# Editing a minibinder against an acyl-CoA N-acyltransferase

The target is an acyl-CoA N-acyltransferase from Pleosporomycetidae, or possibly one domain of it.

Target sequence: MSTEQKEESARTKRLLIRPLRLDDANDVFLMRSNPEVMEFTSALPSTDIQKSRDWVSDCITRSNCHNFSMELLPSASTTTSSPEENAMPAPRVIGVIGAMRTPEVGYMINAEYWGKGYASEALQGYMPIFFDHYSGEERHDFADALVDTTHAPSRRVLEKAGFKLLEIRERDFKSPTQGIRDTCVYRMARPA

Starting binder: MKKTPKVFFYEATLFDEDRDREIDVLITFRQDKDGKISVRASDGFFDLSEDLAEKILKLALKGELKINEEITNLSIENFELISIEEL

Backbone model:
Amino acid sequence: MSTEQKEESARTKRLLIRPLRLDDANDVFLMRSNPEVMEFTSALPSTDIQKSRDWVSDCITRSNCHNFSMELLPSASTTTSSPEENAMPAPRVIGVIGAMRTPEVGYMINAEYWGKGYASEALQGYMPIFFDHYSGEERHDFADALVDTTHAPSRRVLEKAGFKLLEIRERDFKSPTQGIRDTCVYRMARPA
Amino acid sequence: MKKTPKVFFYEATLFDEDRDREIDVLITFRQDKDGKISVRASDGFFDLSEDLAEKILKLALKGELKINEEITNLSIENFELISIEEL
């Protein structure tokens, strides 16, 4: 019987990609409460940690969800001493990646960890897990990632990870902060 | 038969009785030139099949979508057209 690693976790150079857990919620709140992180999403930044706990619970428990944490491996993290209560420890989880509406995949990363290649690294670790999971009755022969046409960093991340621009949808959604937006649809085909 | 591509923007309040929560959501229905409806929502867990999205949009446009009607186990409290955009 194969190990759970192909369906449930992957190690990259700096990350453990493993199933999201409810006790990740504080680290997730750091991301979902940050206006810069949420700027190009369809949601307002969260001001209520309980709503972030609810979001994490939904990511775990809904039958159509398949979501993972980007946990820093020990070699990649700066360890804060356990007894120093008044120092802000580095987060253990710096991002979330997964699917909530298949075949669409998405990710978010803590803003303090941007510009370091973590997003592309996480996608490369996660995409095999996605295709292995959706290989039976809910088989998907591709995954899609949707990104605002003006969000150049995210477009570059997807291209670097092997997604290709499929189409641009004009007037695709209404952002709560930016009005009506255009969307790039990027696609990755299931590997042969 | 080809259709004029359109995007319909709605604002909705839905109640999830299983989770005892209101969900405020901005919903986009996109009708392509082949008449296929896709949906995108500000709440990432809100997901509709194409068939259900088409039914809901038809009822909403006719003013026949009823308060307390269920959509994927979410009951409708409010469902208001914001705008229609032609492409």
């Amino acid at each position: 019987m194969s190990t759970e690693q192909k369906e449930e976790s992957a190690r990259t150079k700096r990350l453990l990609i493993r199933p999201l857990r409810l006790d990740d919620a504080n680290d997730v709140f750091l991301m979902r409460s940050n206006p810069e992180v949420m700027e190009f999403t369809s949601a307002l930044p969260s001001t209520d940690i309980q709503k972030s706990r609810d979001w994490v619970s939904d990511c775990i428990t809904r039958s159509n969800c398949h979501n993972f944490s980007m946990e820093l491996l020990p070699s990649a993290s700066t360890t804060t001493s356990s007894p120093e209560e008044n120092a802000m420890p580095a987060p253990r989880v710096i991002g979330v990646i997964g699917a909530m509406r298949t075949p669409e995949v998405g990710y978010m990363i803590n803003a303090e960890y941007w510009g370091k290649g973590y997003a592309s690294e996480a996608l490369q670790g996660y995409m095999p897990i996605f295709f292995d999971h959706y290989s039976g009755e809910e088989r998907h022969d591709f995954a899609d990632a949707l990104v605002d046409t003006t969000h150049a960093p995210s477009r570059r991340v997807l291209e670097k990870a092997g997604f290709k621009l499929l189409e641009i949808r004009e007037r695709d959604f209404k952002s709560p902060t930016q009005g009506i937006r255009d969307t790039c649809v990027y696609r990755m085909a299931r590997p042969a | 038969m080809k259709k004029t591509p359109k995007v319909f923007f709605y604002e909705a309040t839905l109640f999830d009785e299983d989770r005892d929560r209101e969900i405020d959501v901005l919903i986009t229905f996109r009708q392509d030139k082949d008449g296929k409806i896709s949906v995108r929502a500000s709440d990432g867990f809100f997901d509709l099949s194409e068939d259900l999205a088409e039914k809901i949009l038809k009822l909403a446009l006719k003013g026949e979508l009823k308060i307390n009607e269920e959509i994927t186990n979410l009951s409708i409290e409010n469902f208001e057209l914001i705008s229609i955009e032609e492409l």

Every structure here is a computed model of the complex, so every outcome is predicted rather than measured.

## Alanine in place of Ser42, serine in place of Phe46

In a binder loop, Ser42 touches and forms a backbone hydrogen bond with the target's own Ser42, while Phe46 grazes target Arg101. Is this variant predicted to bind less or more avidly than its parent, the starting design?

Far less avidly. No reliable pose emerges, leaving the cause unclear.

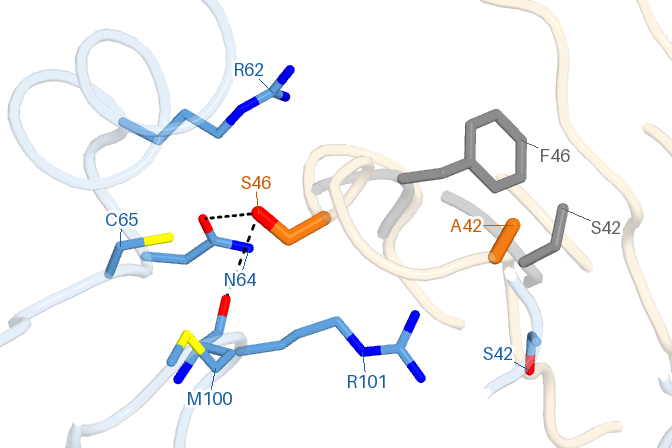
Binder Ala42 and Ser46 near target Ser42 and Arg101, with old side chains gray, new ones orange and target residues blue. Throughout, dashed lines are the polar contacts of just the one model drawn; a bond that most other predictions lack is treated as absent in the text.

## Glutamine in place of Phe9, asparagine in place of Asp47

The binder's first-strand Phe9 lies against target Arg171, Phe173, Lys174 and Ile180, and its loop residue Asp47 meets target Arg101. Is this variant expected to bind worse?

Yes, much worse, with no dependable pose. Glutamine may be too polar for that patch, though neither edit is tested alone.

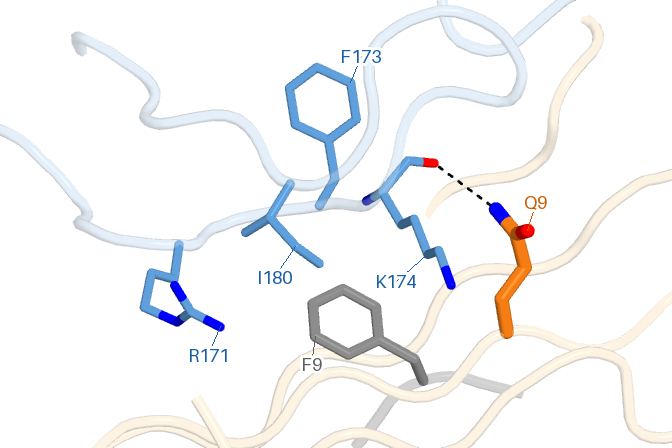
Glutamine in place of Phe9, near target Phe173 and Lys174.

## Leucine in place of Val7, phenylalanine in place of Leu26

On the binder's first two strands, Val7 grazes target Arg171 and Leu26 rests on target Pro176. Does this variant weaken or strengthen the modeled association?

It strengthens it and becomes the parent. Leu7 reaches target Ile180, Phe26 spans target Leu44 and Pro176, and binder Asp24 gains a salt bridge to target Lys51. The larger nonpolar side chains probably fill space better.

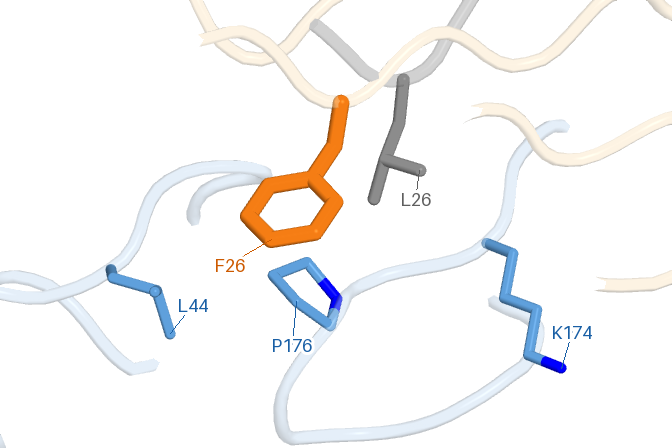
Phenylalanine in place of Leu26, near target Leu44 and Pro176.

## Isoleucine in place of Phe8, tyrosine in place of Phe26

Binder Phe8 has no lasting target contact, whereas Phe26 touches target Leu44 and Pro176. Is predicted binding tightened or loosened?

Loosened, by the look of it. Tyr26 keeps only Pro176, and Ile8 still has no partner. The added hydroxyl may suit this nonpolar spot poorly.

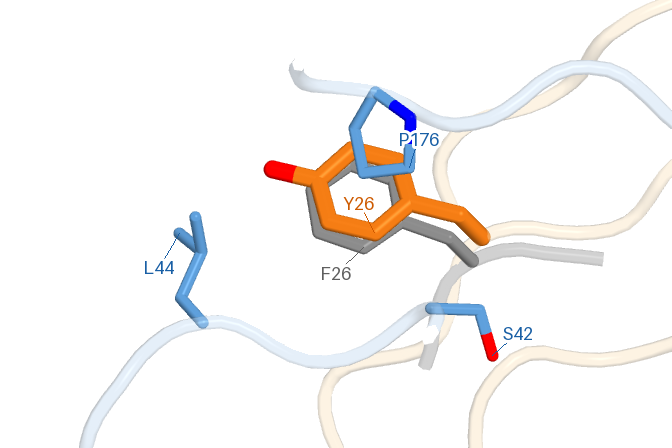
Tyrosine in place of Phe26, near target Leu44 and Pro176.

## Glutamate in place of Arg30, leucine in place of Phe46

The binder's second-strand Arg30 hydrogen-bonds to the target backbone at Glu170 and Arg171 and touches Asp172. Binder Phe46 bonds through its backbone to target Arg101. Does predicted binding go down?

Yes, steeply, and the pose becomes uncertain. Glutamate cannot donate arginine's hydrogen bonds, and the nearby acids probably repel it.

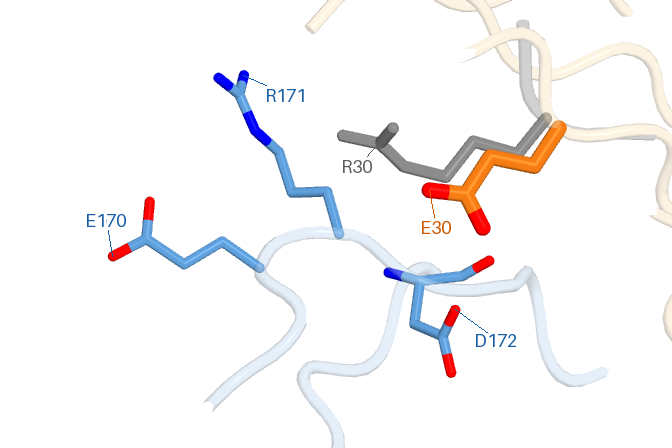
Glutamate in place of Arg30, overlaid on the parent's pose near target Glu170 and Asp172.

## Asparagine in place of Thr28, leucine in place of Ile56

The binder's second-strand Thr28 touches target Phe173 and hydrogen-bonds to the backbone of target Lys174. Its helical Ile56 makes no lasting contact. Does the variant lose or gain predicted affinity?

Neither, and the parent stays. Asn28 keeps both interactions, suggesting that either small polar side chain serves.

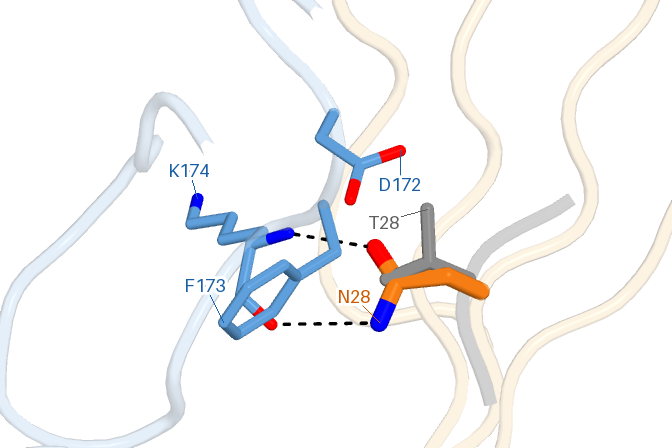
Asparagine in place of Thr28, near target Phe173 and Lys174.

## Valine in place of Phe9, methionine in place of Arg40

Binder Phe9 now touches target Lys174 and Pro176. Arg40, on the binder's third strand, salt-bridges target Asp172, hydrogen-bonds to Thr183 and touches Phe173. Is the variant predicted to bind less or more avidly?

Less avidly. Val9 keeps only Lys174, and Met40 only Phe173. Losing arginine's polar bonds probably contributes.

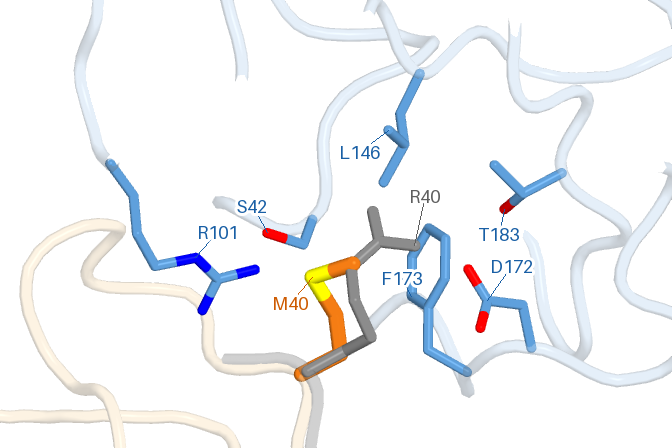
Methionine in place of Arg40, near target Asp172, Phe173 and Thr183.

## Lysine in place of Leu7, aspartate in place of Glu85

The binder's Leu7 and last-strand Glu85 both touch target Ile180, and Glu85 salt-bridges target Lys174. Is this variant expected to bind worse?

Yes, far worse, without a trustworthy pose. Lysine may be unwelcome beside the target's nonpolar Ile180 and positive Arg171.

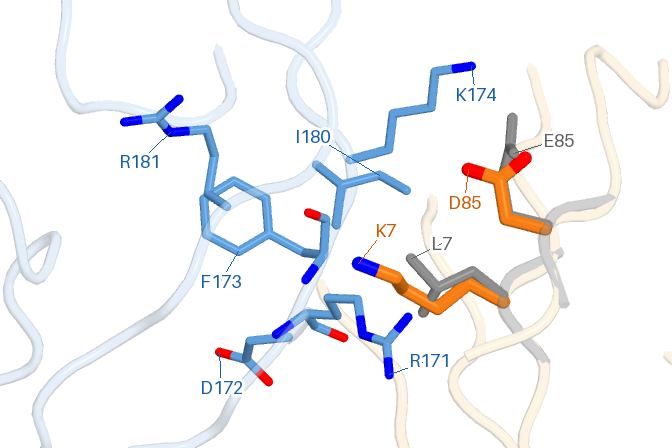
Binder Lys7 and Asp85, overlaid on the parent's pose near target Arg171, Lys174 and Ile180.

## Histidine in place of Phe26, methionine in place of Phe45

Binder Phe26 covers target Leu44 and Pro176, while loop residue Phe45 nestles among target Trp55, Asp58, Cys59, Arg62, Cys65 and Met100. Do these edits weaken or strengthen the modeled association?

They weaken it. His26 loses steady contact, and Met45 gives up Trp55 and both cysteines. Poorer packing at either site could be responsible.

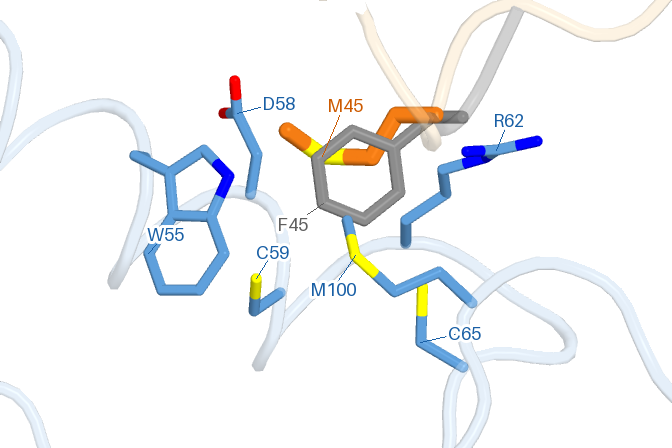
Methionine in place of Phe45, near target Trp55, Arg62 and Met100.

## Leucine in place of Phe9, proline in place of Leu87

Binder Phe9 meets target Lys174 and Pro176, and the terminal Leu87 holds target Arg171 through packing and a backbone hydrogen bond. Is predicted binding tightened or loosened?

Seemingly neither, so the parent stays. Leu9 keeps Lys174 and Pro87 only skims Arg171, but binder Pro5 and Leu7 now engage that arginine, perhaps compensating.

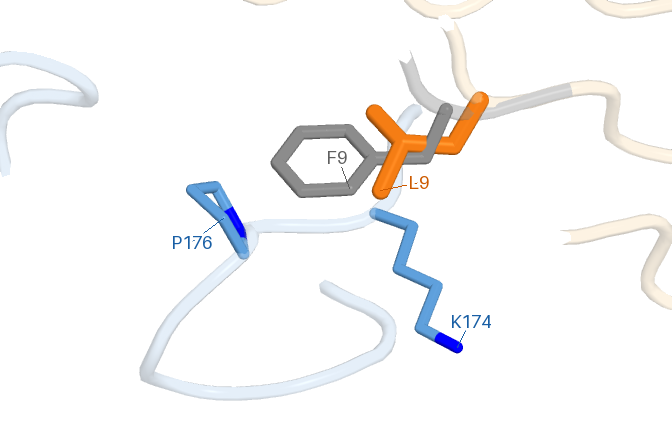
Leucine in place of Phe9, near target Lys174 and Pro176.

## Asparagine in place of Arg19, tryptophan in place of Phe45

Binder loop residue Arg19 salt-bridges target Asp58 and contacts Thr61 and Arg62. Binder Phe45 occupies the patch around target Trp55. Does predicted binding go down?

Yes, sharply. Trp45 adds a hydrogen bond to target Asn67, but Asn19 merely brushes Thr61, and binder Arg21 loses its bridge to target Asp54. The lost charge pairs may outweigh the gains.

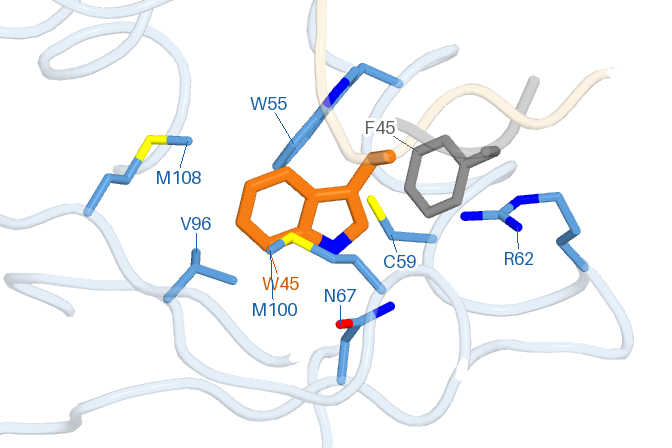
Tryptophan in place of Phe45, near target Trp55 and Asn67, with the parent overlaid on the new pose.

## Tyrosine in place of Arg19, histidine in place of Phe26

Binder Arg19 pairs with target Asp58, and binder Phe26 lies across target Leu44 and Pro176. Does the variant lose or gain predicted affinity?

It loses affinity. Tyr19 hydrogen-bonds to the backbone of target Ser63 but cannot form the salt bridge, and His26 keeps only Pro176. Both losses plausibly matter.

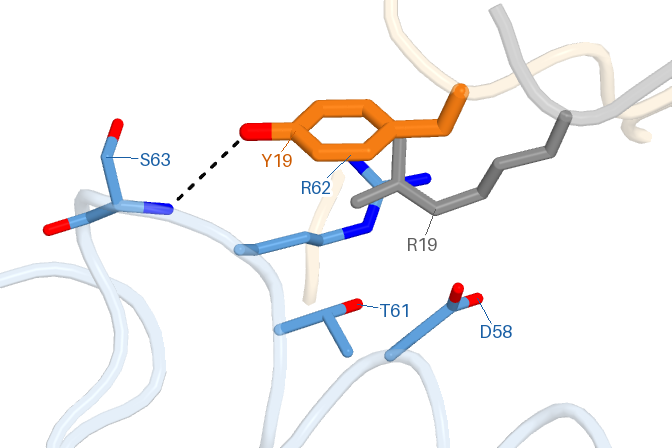
Tyrosine in place of Arg19, near target Asp58 and Ser63.

## Tyrosine in place of Phe9, proline in place of Glu85

Binder Phe9 and Glu85 both meet target Lys174, through packing and a salt bridge respectively. Is this variant predicted to bind less or more avidly?

Far less avidly, with no settled pose. Proline removes the charge and may distort the strand, though tyrosine could also contribute.

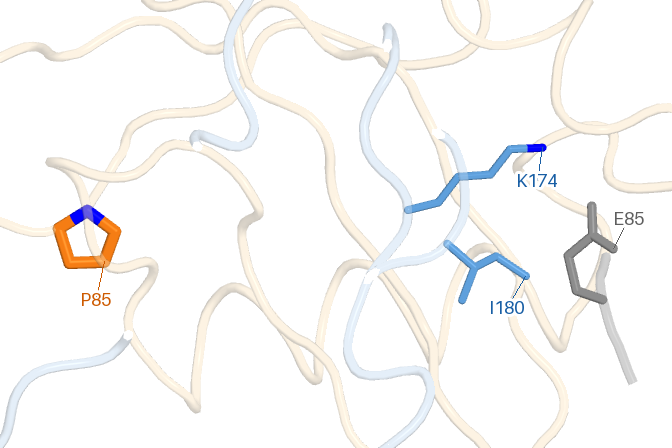
Proline in place of Glu85, overlaid on the parent's pose near target Lys174 and Ile180.

## Lysine in place of Leu59, aspartate in place of Glu85

The binder's helical Leu59 has no lasting target contact, while its Glu85 engages target Lys174 and Ile180. Is this variant expected to bind worse?

No, better, and it becomes the parent. Asp85 keeps both partners, Lys59 has none, and binder Asp47 gains a salt bridge to target Arg101. The edited residues' contacts do not explain the gain, but it suggests Lys7 was the trouble in the earlier Asp85 variant.

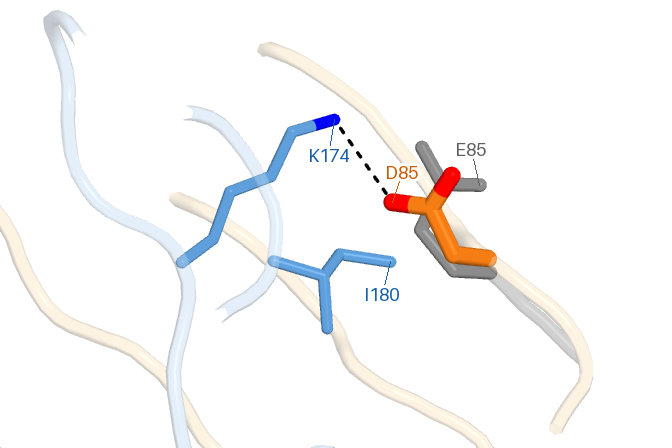
Aspartate in place of Glu85, near target Lys174 and Ile180.

## Phenylalanine in place of Asp43, aspartate in place of Phe45

In the binder loop, Asp43 has no steady partner, while Phe45 fills the patch around target Trp55 and Asp58. Do these edits weaken or strengthen the modeled association?

They weaken it. Phe43 picks up both residues, but Asp45 hardly reaches target Arg62. An acid may be ill-suited to this partly nonpolar patch.

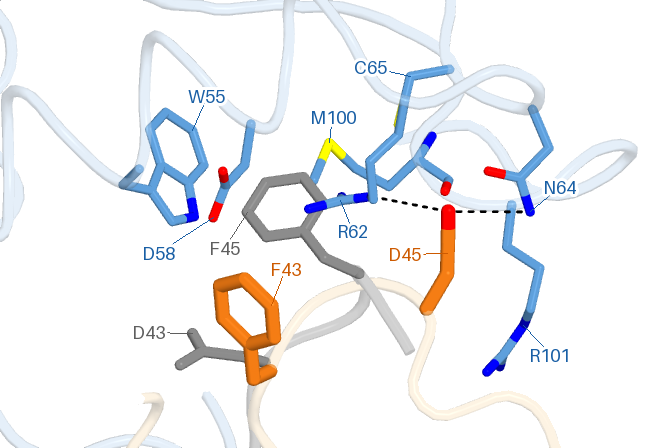
Binder Phe43 and Asp45 near target Trp55, Asp58 and Arg62.

## Glycine in place of Phe45, valine in place of Asp47

Binder Phe45 lies against target Trp55 and its neighbors, and binder Asp47 salt-bridges target Arg101. Is predicted binding tightened or loosened?

Seemingly neither, and the parent stays. Gly45 sheds nearly all the ring's contacts, while Val47 still touches Arg101. Valine may offset the loss, or the ring may matter less than it appears to.

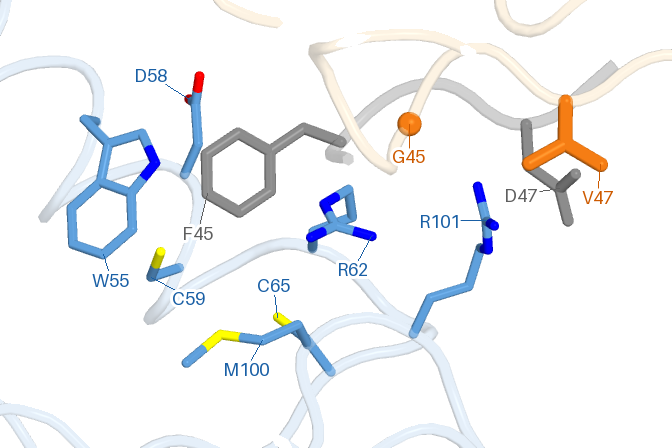
Binder Gly45 and Val47 near target Trp55, Arg62 and Arg101.

## Leucine in place of Asp16, threonine in place of Arg21

On the binder's first two strands, Asp16 grazes target Arg62 and Arg21 salt-bridges target Asp54 and Asp58. Does predicted binding go down?

Yes, it does. Leu16 makes no lasting contact, and Thr21 hydrogen-bonds to Asp54, probably a poor exchange for the salt bridges.

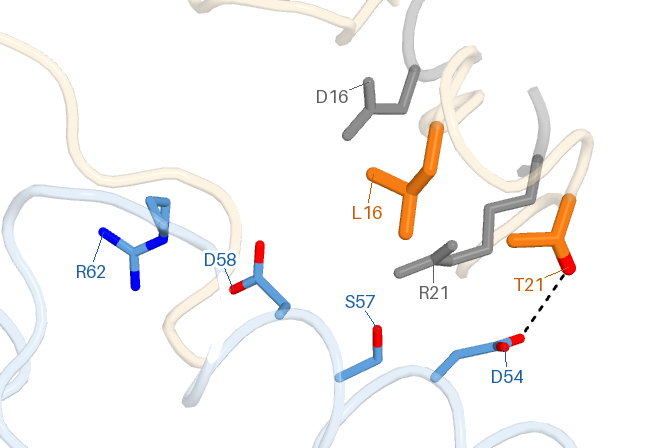
Binder Leu16 and Thr21 near target Asp54, Asp58 and Arg62.

## Valine in place of Asp47, valine in place of Leu87

Binder Asp47 pairs with target Arg101, and binder Leu87 leans on target Arg171. Does the variant lose or gain predicted affinity?

It gains affinity, and both edits are kept. Val47 rests against Arg101, Val87 retains a backbone hydrogen bond to Arg171, and binder Pro5 and Leu7 also engage Arg171. Better packing along the arginines may help, though neither edit is isolated.

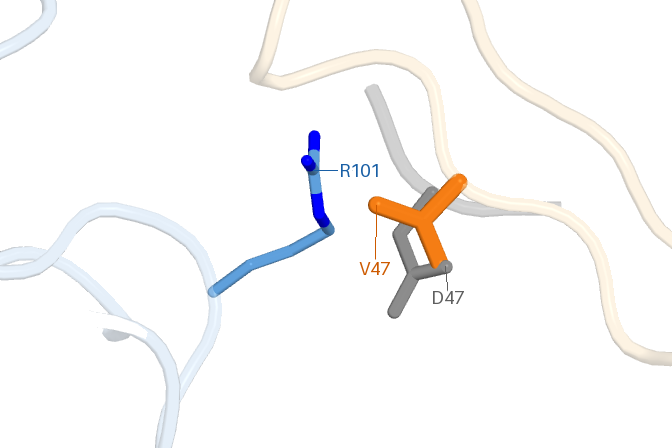
Valine in place of Asp47, near target Arg101.

## What does this target want from a binder?

The best design carries Leu7, Phe26, Val47, Lys59, Asp85 and Val87, and is predicted to bind far better than the start.

Its sequence: MKKTPKLFFYEATLFDEDRDREIDVFITFRQDKDGKISVRASDGFFVLSEDLAEKILKKALKGELKINEEITNLSIENFELISIDEV

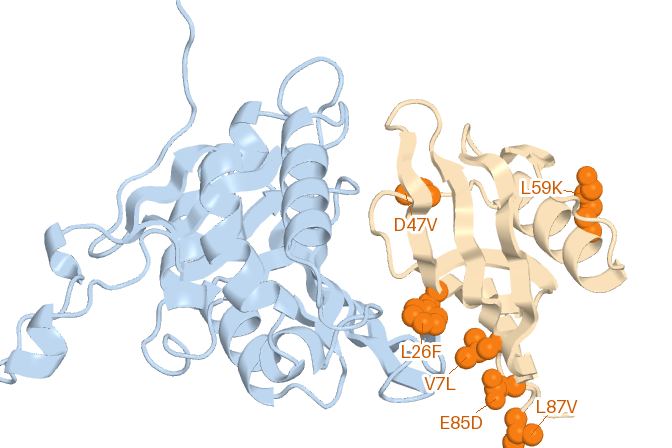
The final complex, with the target pale blue, the binder pale orange and the changed side chains as orange spheres.

The predictions favor nonpolar side chains on the binder's strands: leucine at 7 against target Ile180, phenylalanine at 26 across target Leu44 and Pro176, and phenylalanine or leucine at 9 beside target Lys174. Threonine or asparagine at 28 supplies a hydrogen bond to the target backbone.

They also favor matched charges. Binder arginines at 19 and 21 face the target's acidic Asp54 and Asp58, those at 30 and 40 hold the target stretch from Glu170 to Phe173, and an acid at 85 pairs with target Lys174. In the binder's loops, valine suits 47 and 87. Phenylalanine at 45 packs broadly, although glycine is tolerated alongside Val47.

Because the edits come in pairs, the warnings are inferences. The predictions argue against removing those arginines, placing polar groups at binder positions 7, 9 or 26, putting an acid at 45, or introducing proline at 85.